# Fitting a nanobody to the strands of a Staufen domain

The double-stranded RNA-binding domain of Drosophila Staufen considered here poses a problem of mixed chemistry. On its beta strands, small hydrophobic side chains lie among lysine, arginine and glutamate, and a neighbouring helix adds more lysines. A binder has to cover the greasy patches while leaving charges and backbone polar groups with either a partner or access to water.

All structures and outcomes below come from computer modelling, with no experimental check.

Target sequence: SPISQVHEIGIKRNMTVHFKVLREEGPAHMKNFITACIVGSIVTEGEGNGKKVSKKRAAEKMLVELQK

Starting nanobody: QVQLQESGGGLVQAGGSLRLSCTTSGRTSSINILSWFRQAPGEEREFVGAIIWSSGRTYYADSVKGRFTISRDNAKNTFYLQMNSLKTEDTAVYYCAADVPRPGGSSDDGYDYWGQGTQVTVSS

Residues are numbered sequentially along each chain, not by an antibody scheme. At the start, the nanobody's CDR1 and CDR2 loops cover the target's Lys20, Leu22, Ile38, Val43 and Glu45, its framework meets Leu22 and Arg23, and CDR3 reaches from His18 to the helix. Each round edits the best design so far, called the template.

## CDR1 on the face of the sheet

Round 1. What does I33S do in CDR1?

Prediction: It is predicted to destabilize the complex. The binder's Ile33 rests against the target's Lys20 and Ile38, and with serine the nanobody cannot be placed reliably. Serine probably offers too little nonpolar surface for this patch.

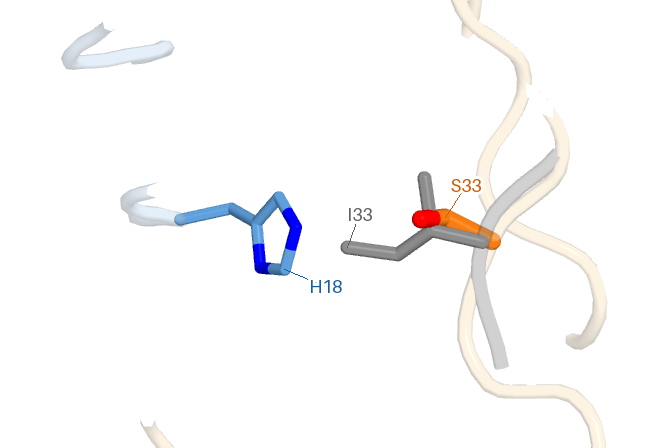
I33S near the target's His18, with the old binder laid onto the new pose, the old side chain gray, the new one orange and the target blue. Only one of the repeated predictions is pictured each time, with dashes for its possible hydrogen bonds; only those that persist from model to model count as bonds in the text.

## CDR3 between strand and helix

Round 2. How does D108A fare in CDR3?

Prediction: Predicted binding is essentially unchanged, and the template stays. The binder's Asp108 pairs its backbone with the target's Val21 and forms a salt bridge to Lys55. The alanine variant's placement is uncertain, but the result suggests that this bridge is dispensable.

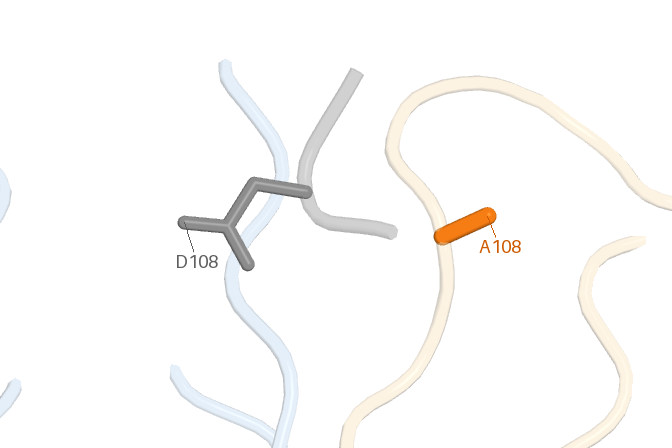
D108A, with the old binder overlaid on the new pose and no target residue near enough to draw.

Round 3. What happens with D99W + S107E + D108S, all in CDR3?

Prediction: The design is predicted to bind better and becomes the template. Trp99 trades aspartate's polar bonds to the target's His18 and Lys20 for packing against both. Glu107 takes over the salt bridge to the target's Lys55, where Ser107 had a backbone hydrogen bond to Lys20.

The binder's Ser108 now pairs backbone to backbone with the target's Phe19 as well as Val21, and its Ser106 does so with Val17 and Phe19. This strand-like pairing may explain the gain, though no single edit can be credited.

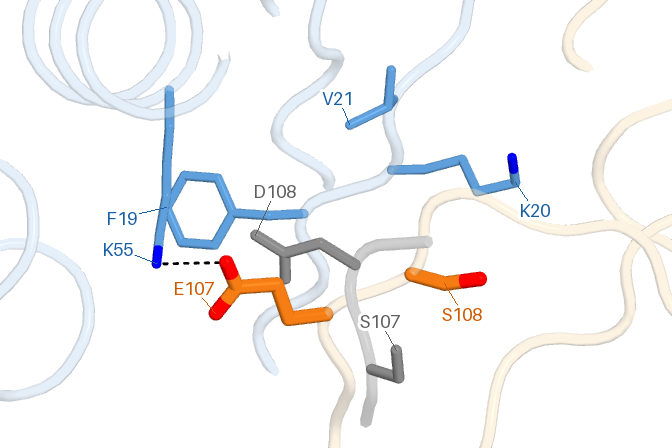
D108S and S107E beside the target's Phe19, Lys20, Val21 and Lys55.

Round 4. What about S108L in the same loop?

Prediction: Predicted binding is sharply reduced. Ser108's pairing with the target's Phe19 and Val21 gives way to an uncertain binding arrangement. A bulky hydrophobic group may be a poor match for this polar stretch.

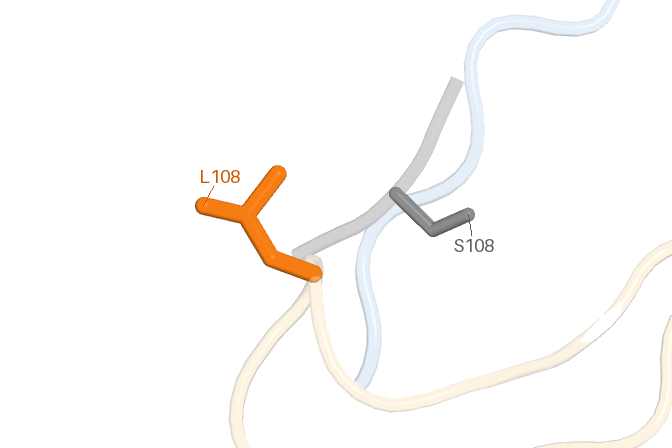
S108L, with the old binder overlaid on the new pose and no target residue within drawing range.

## CDR1 beside the target's Lys20 and Leu22

Round 5. How does an aromatic ring, I33Y, affect CDR1?

Prediction: The variant is predicted to bind worse. Tyr33 touches the target's Lys20 and Leu22, as isoleucine does in this template, but the nanobody shifts. Despite new contacts elsewhere, its Phe47 leaves the target's Leu22 and Arg23. Accommodating the ring seems to cost framework packing.

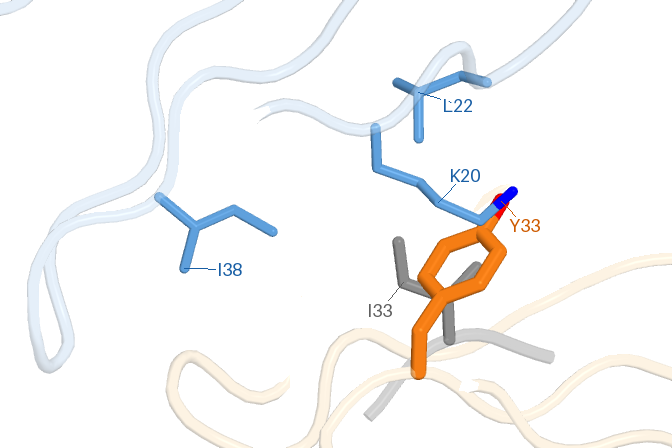
I33Y among the target's Lys20, Leu22 and Ile38.

Round 6. And I33W?

Prediction: Predicted binding is reduced here too. No dependable arrangement replaces isoleucine's fit against the target's Lys20 and Leu22. Together with serine and tyrosine, this suggests a spot suited to a medium-sized aliphatic side chain.

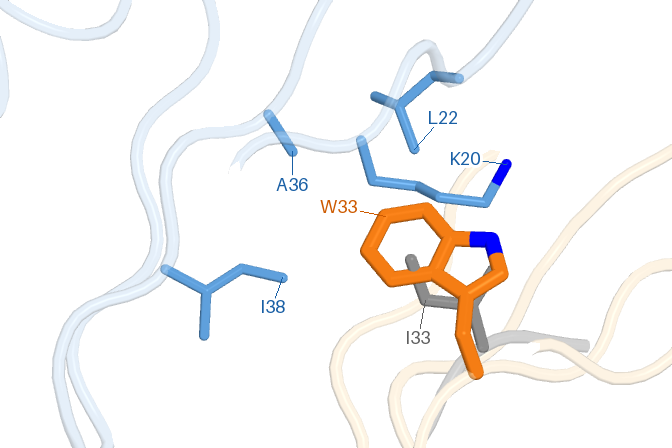
I33W with the target's Lys20, Leu22, Ala36 and Ile38.

## CDR3 around the target's His18

Round 7. What comes of R102L + G105V + E107W in CDR3?

Prediction: The combination is predicted to destabilize the complex. Leu102, like arginine, only grazes the target's His18, while Val105 gains a backbone hydrogen bond to it. Trp107 spreads over the target's Phe19, Val21, Thr35, Lys51 and Lys55, but the Lys55 salt bridge goes, as does the pairing of the binder's Ser106 with Val17. The extra packing may not repay those losses.

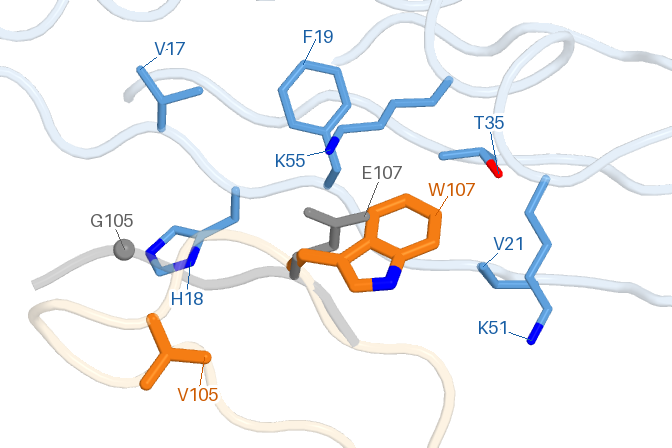
E107W and G105V with the target's Val17, His18, Phe19, Val21, Thr35, Lys51 and Lys55.

Round 8. How does CDR3 respond to W99D + P103R + E107R?

Prediction: Predicted binding is reduced. Asp99 regains its polar bonds to the target's His18 and Lys20, Arg103 stays as peripheral as proline, and the nanobody shifts. Arg107 loses the bridge to the target's Lys55. Added positive charge plausibly suits this lysine-rich region poorly, although the edits cannot be separated.

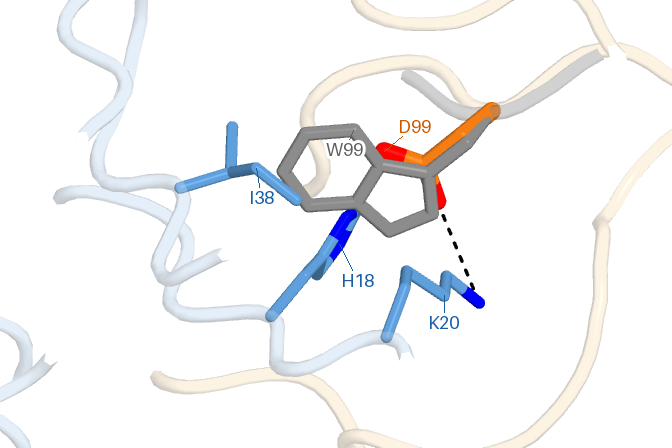
W99D by the target's His18, Lys20 and Ile38, with the old binder overlaid on the new pose.

Round 9. What is the effect of S106W in CDR3?

Prediction: It is predicted to bind worse. Trp106 keeps the backbone pairing with the target's Val17 and Phe19 and reaches His7, but loses serine's hydrogen bonding to His18. A small hydroxyl appears more useful here than a large ring.

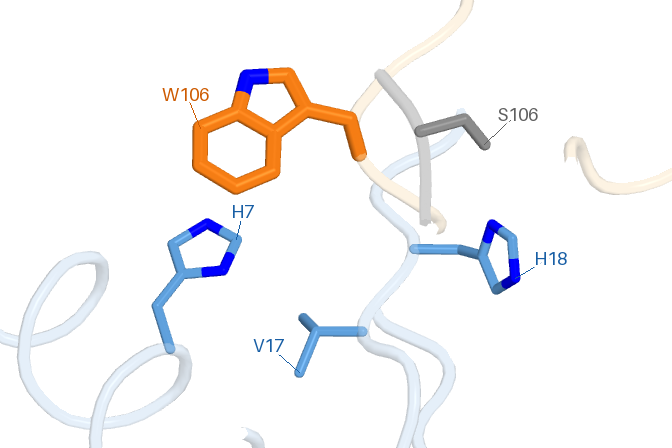
S106W beside the target's His7, Val17 and His18.

Round 10. What does I33A + W99Y + S106T do across CDR1 and CDR3?

Prediction: It is predicted to destabilize the complex greatly. The replaced residues cover the target from Val17 to Lys20, plus Leu22, and the variant has no reliable placement. Shrinking the binder's Ile33 is a plausible contributor, given round 1, but any of the edits could matter.

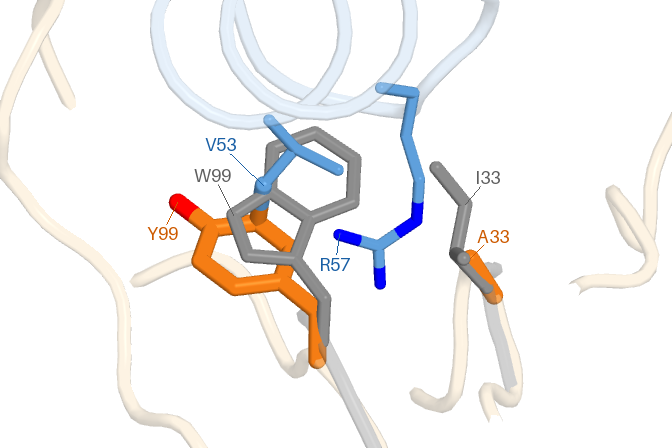
W99Y and I33A with the target's Val53 and Arg57, the old binder overlaid on the new pose.

## CDR2 and the binder's Tyr111

Round 11. What does S55V do in CDR2?

Prediction: Predicted binding is improved, and Val55 enters the template. Serine only brushes the target's Val43, whereas valine settles against it, probably burying more hydrophobic surface. Elsewhere, the binder's Glu44 gains a salt bridge to the target's Lys31.

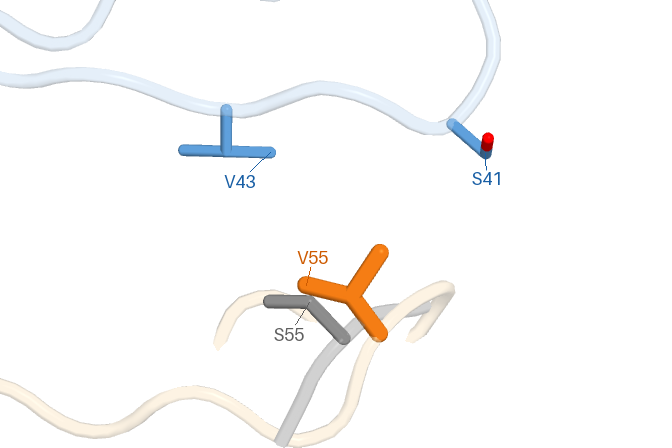
S55V next to the target's Ser41 and Val43.

Round 12. How does W53V + W99D + Y111V, spanning CDR2 and CDR3, fare?

Prediction: It is predicted to bind far worse. Binder position 53 has no steady contact either way. Asp99 recovers its polar bonds to the target's His18 and Lys20, but Val111 scarcely reaches that lysine, which Tyr111 leans on. Stripping aromatic cover from the lysine's hydrocarbon stem may be the cost.

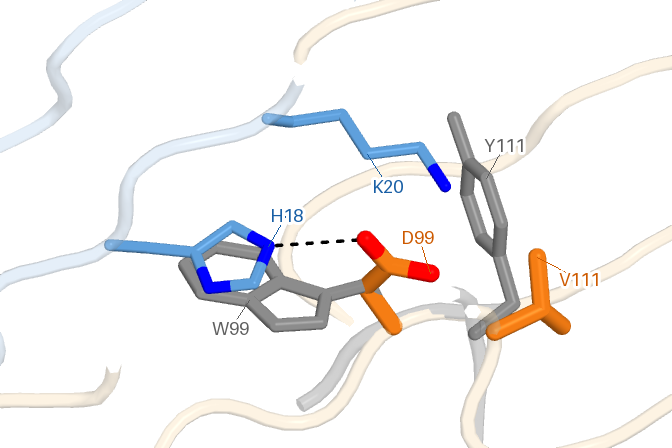
W99D and Y111V by the target's His18 and Lys20, with the old binder overlaid on the new pose.

Round 13. What about V55S + R57S + Y111F in the same loops?

Prediction: Predicted binding is greatly reduced. In the template, Val55 and Arg57 hold the target's Val43 and Glu45, while Tyr111 meets its Lys20. The variant's position is too uncertain to read contacts from. V55S undoes an earlier gain, but its share of this loss is unknown.

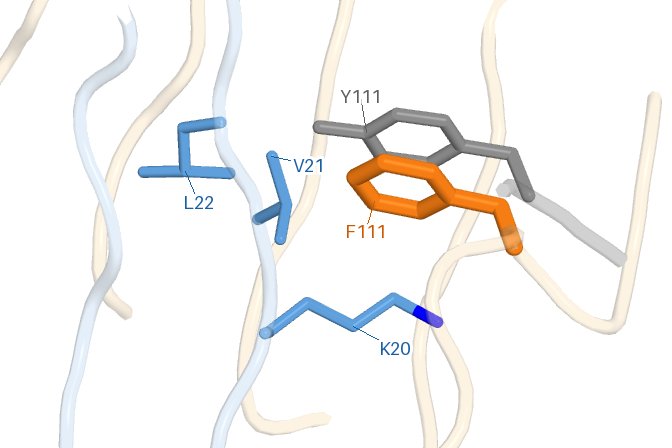
Y111F with the target's Lys20, Val21 and Leu22.

Round 14. What follows from I33T + R102L + Y111W in CDR1 and CDR3?

Prediction: These edits are predicted to destabilize the complex severely, and no trustworthy arrangement emerges. The binder's Arg102 is marginal to the interface, but its Ile33 and Tyr111 both flank the target's Lys20, so disturbed packing there is a reasonable guess.

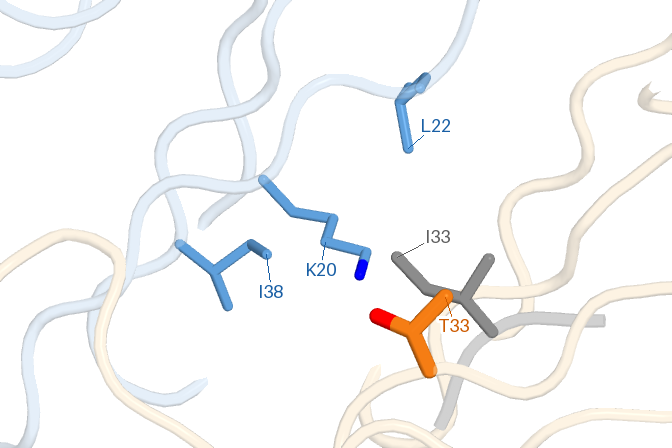
I33T among the target's Lys20, Leu22 and Ile38.

Round 15. What does R57I do alone in CDR2?

Prediction: Predicted binding is about the same, so the template keeps Arg57. Isoleucine gives up the salt bridge to the target's Glu45 and the hydrogen bond to Val43's backbone, and only skims Val43. Those polar bonds may be worth little overall, as is common where water competes for them.

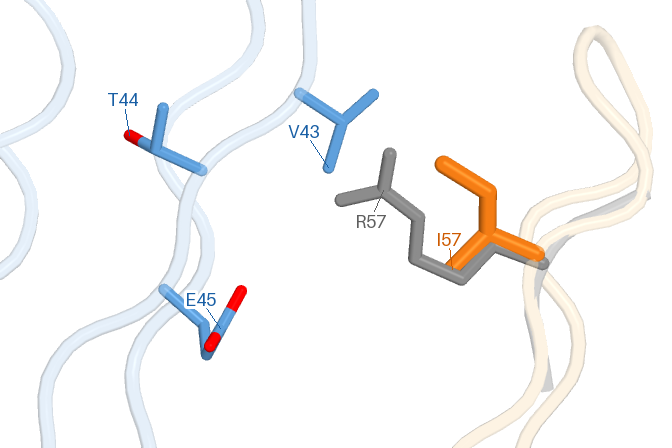
R57I beside the target's Val43, Thr44 and Glu45.

Round 16. And W53L, also in CDR2?

Prediction: It is predicted to stabilize the complex, and Leu53 joins the template. Neither side chain touches the target consistently, and the binder even loses contacts with the target's Lys31 and Lys51. The contacts do not explain this gain.

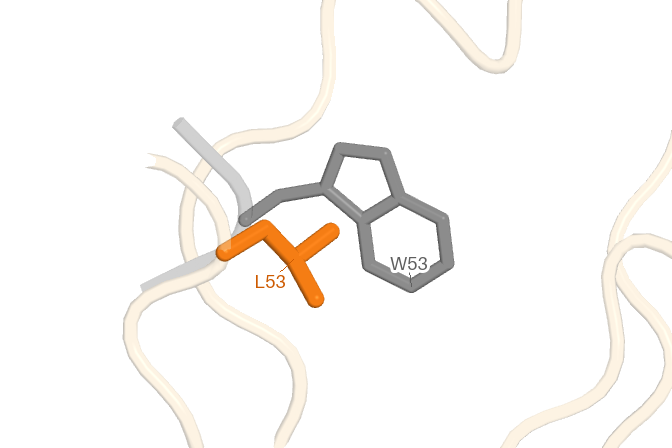
W53L, with no target residue close enough to show.

## CDR3 along the target's Phe19 and Val21

Round 17. How does S108E affect CDR3?

Prediction: Predicted binding is roughly unchanged, and Ser108 stays. Glu108 pairs with the target's Val21 but no longer Phe19, while the binder's Glu107 and Asp109 gain contact with the target's Lys51. These changes may offset each other, and a long side chain is evidently tolerable here if it is acidic.

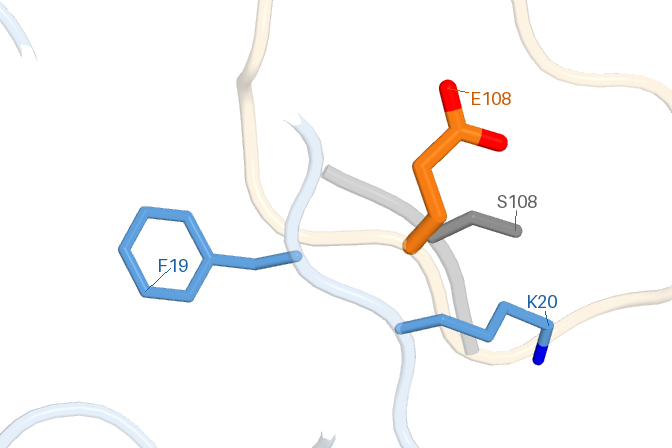
S108E near the target's Phe19 and Lys20.

Round 18. What happens with S108M?

Prediction: The variant is predicted to bind worse. Met108 keeps the backbone pairing but loses serine's contact with the target's Lys20. Farther away, the binder's Phe47, Tyr59 and Asp62 lose interactions with the target's Leu22, Glu45 and Arg23, respectively. As with leucine, hydrophobic bulk seems unwelcome.

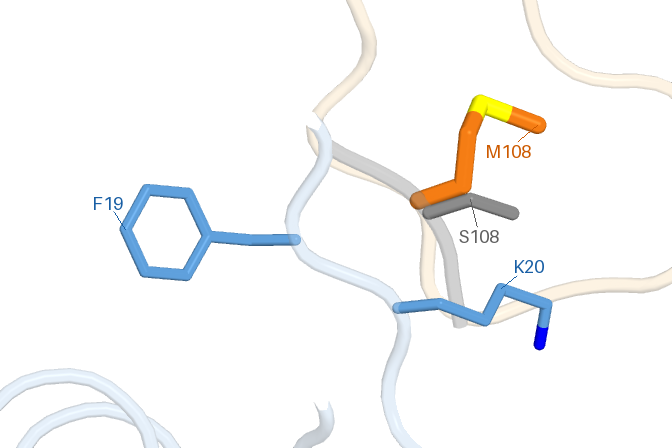
S108M near the target's Phe19 and Lys20.

Round 19. What does N32M + V55H + S108D, one edit in each CDR, produce?

Prediction: Predicted binding is much reduced. Met32 covers the target's Ile38 and Val43, where asparagine hardly reached Ile38. His55 adds hydrogen bonds to the target's Val43 and Glu45, and Asp108 keeps the backbone pairing. However, the binder's Ile52 and Arg57 let go of Val43, and its Glu46 approaches the target's like-charged Glu25. These wider changes may outweigh the local gains, with no one edit identifiable as the cause.

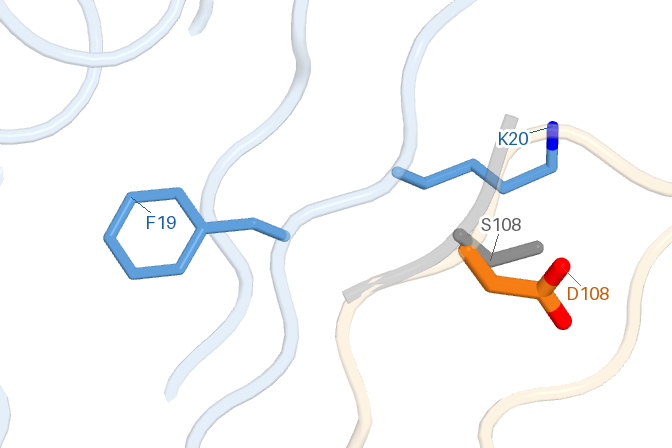
S108D near the target's Phe19 and Lys20.

## The interface as a whole

The best design is the template from round 16, carrying W53L + S55V + D99W + S107E + D108S. It is predicted to bind far better than the starting nanobody, with moderate confidence in the modelled interface.

Final sequence: QVQLQESGGGLVQAGGSLRLSCTTSGRTSSINILSWFRQAPGEEREFVGAIILSVGRTYYADSVKGRFTISRDNAKNTFYLQMNSLKTEDTAVYYCAAWVPRPGGSESDGYDYWGQGTQVTVSS

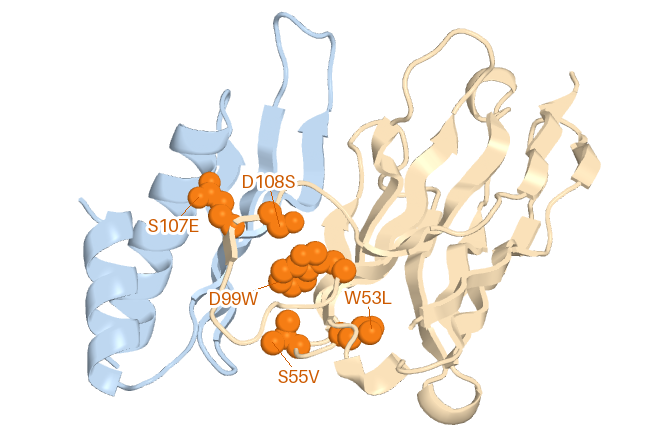
The final complex, with the target pale blue, the binder pale orange and the side chains changed from the start as orange spheres.

The predictions favor a CDR3 that pairs its backbone with the target's Val17, Phe19 and Val21. Serines at binder positions 106 and 108 suit that stretch, with Glu107 and Asp109 facing the target's helical lysines. Around the target's His18, Lys20 and Leu22, they favor the binder's aromatic Trp99 and Tyr111 and its aliphatic Ile33, though the evidence for the aromatics comes only from combined edits. A small hydrophobic residue at binder position 55 suits the target's Val43, while the binder's Phe47 and Tyr59 cover Leu22. Leucine is preferred to tryptophan at 53 for reasons that remain unclear, and the salt bridge from the binder's Arg57 looks optional.

The predictions argue against serine or an aromatic ring at binder position 33, tryptophan at 106, large hydrophobic residues at 108 and, more tentatively, removing the acid at 107. On this target, added contacts are a poor guide if the established ones loosen to make room.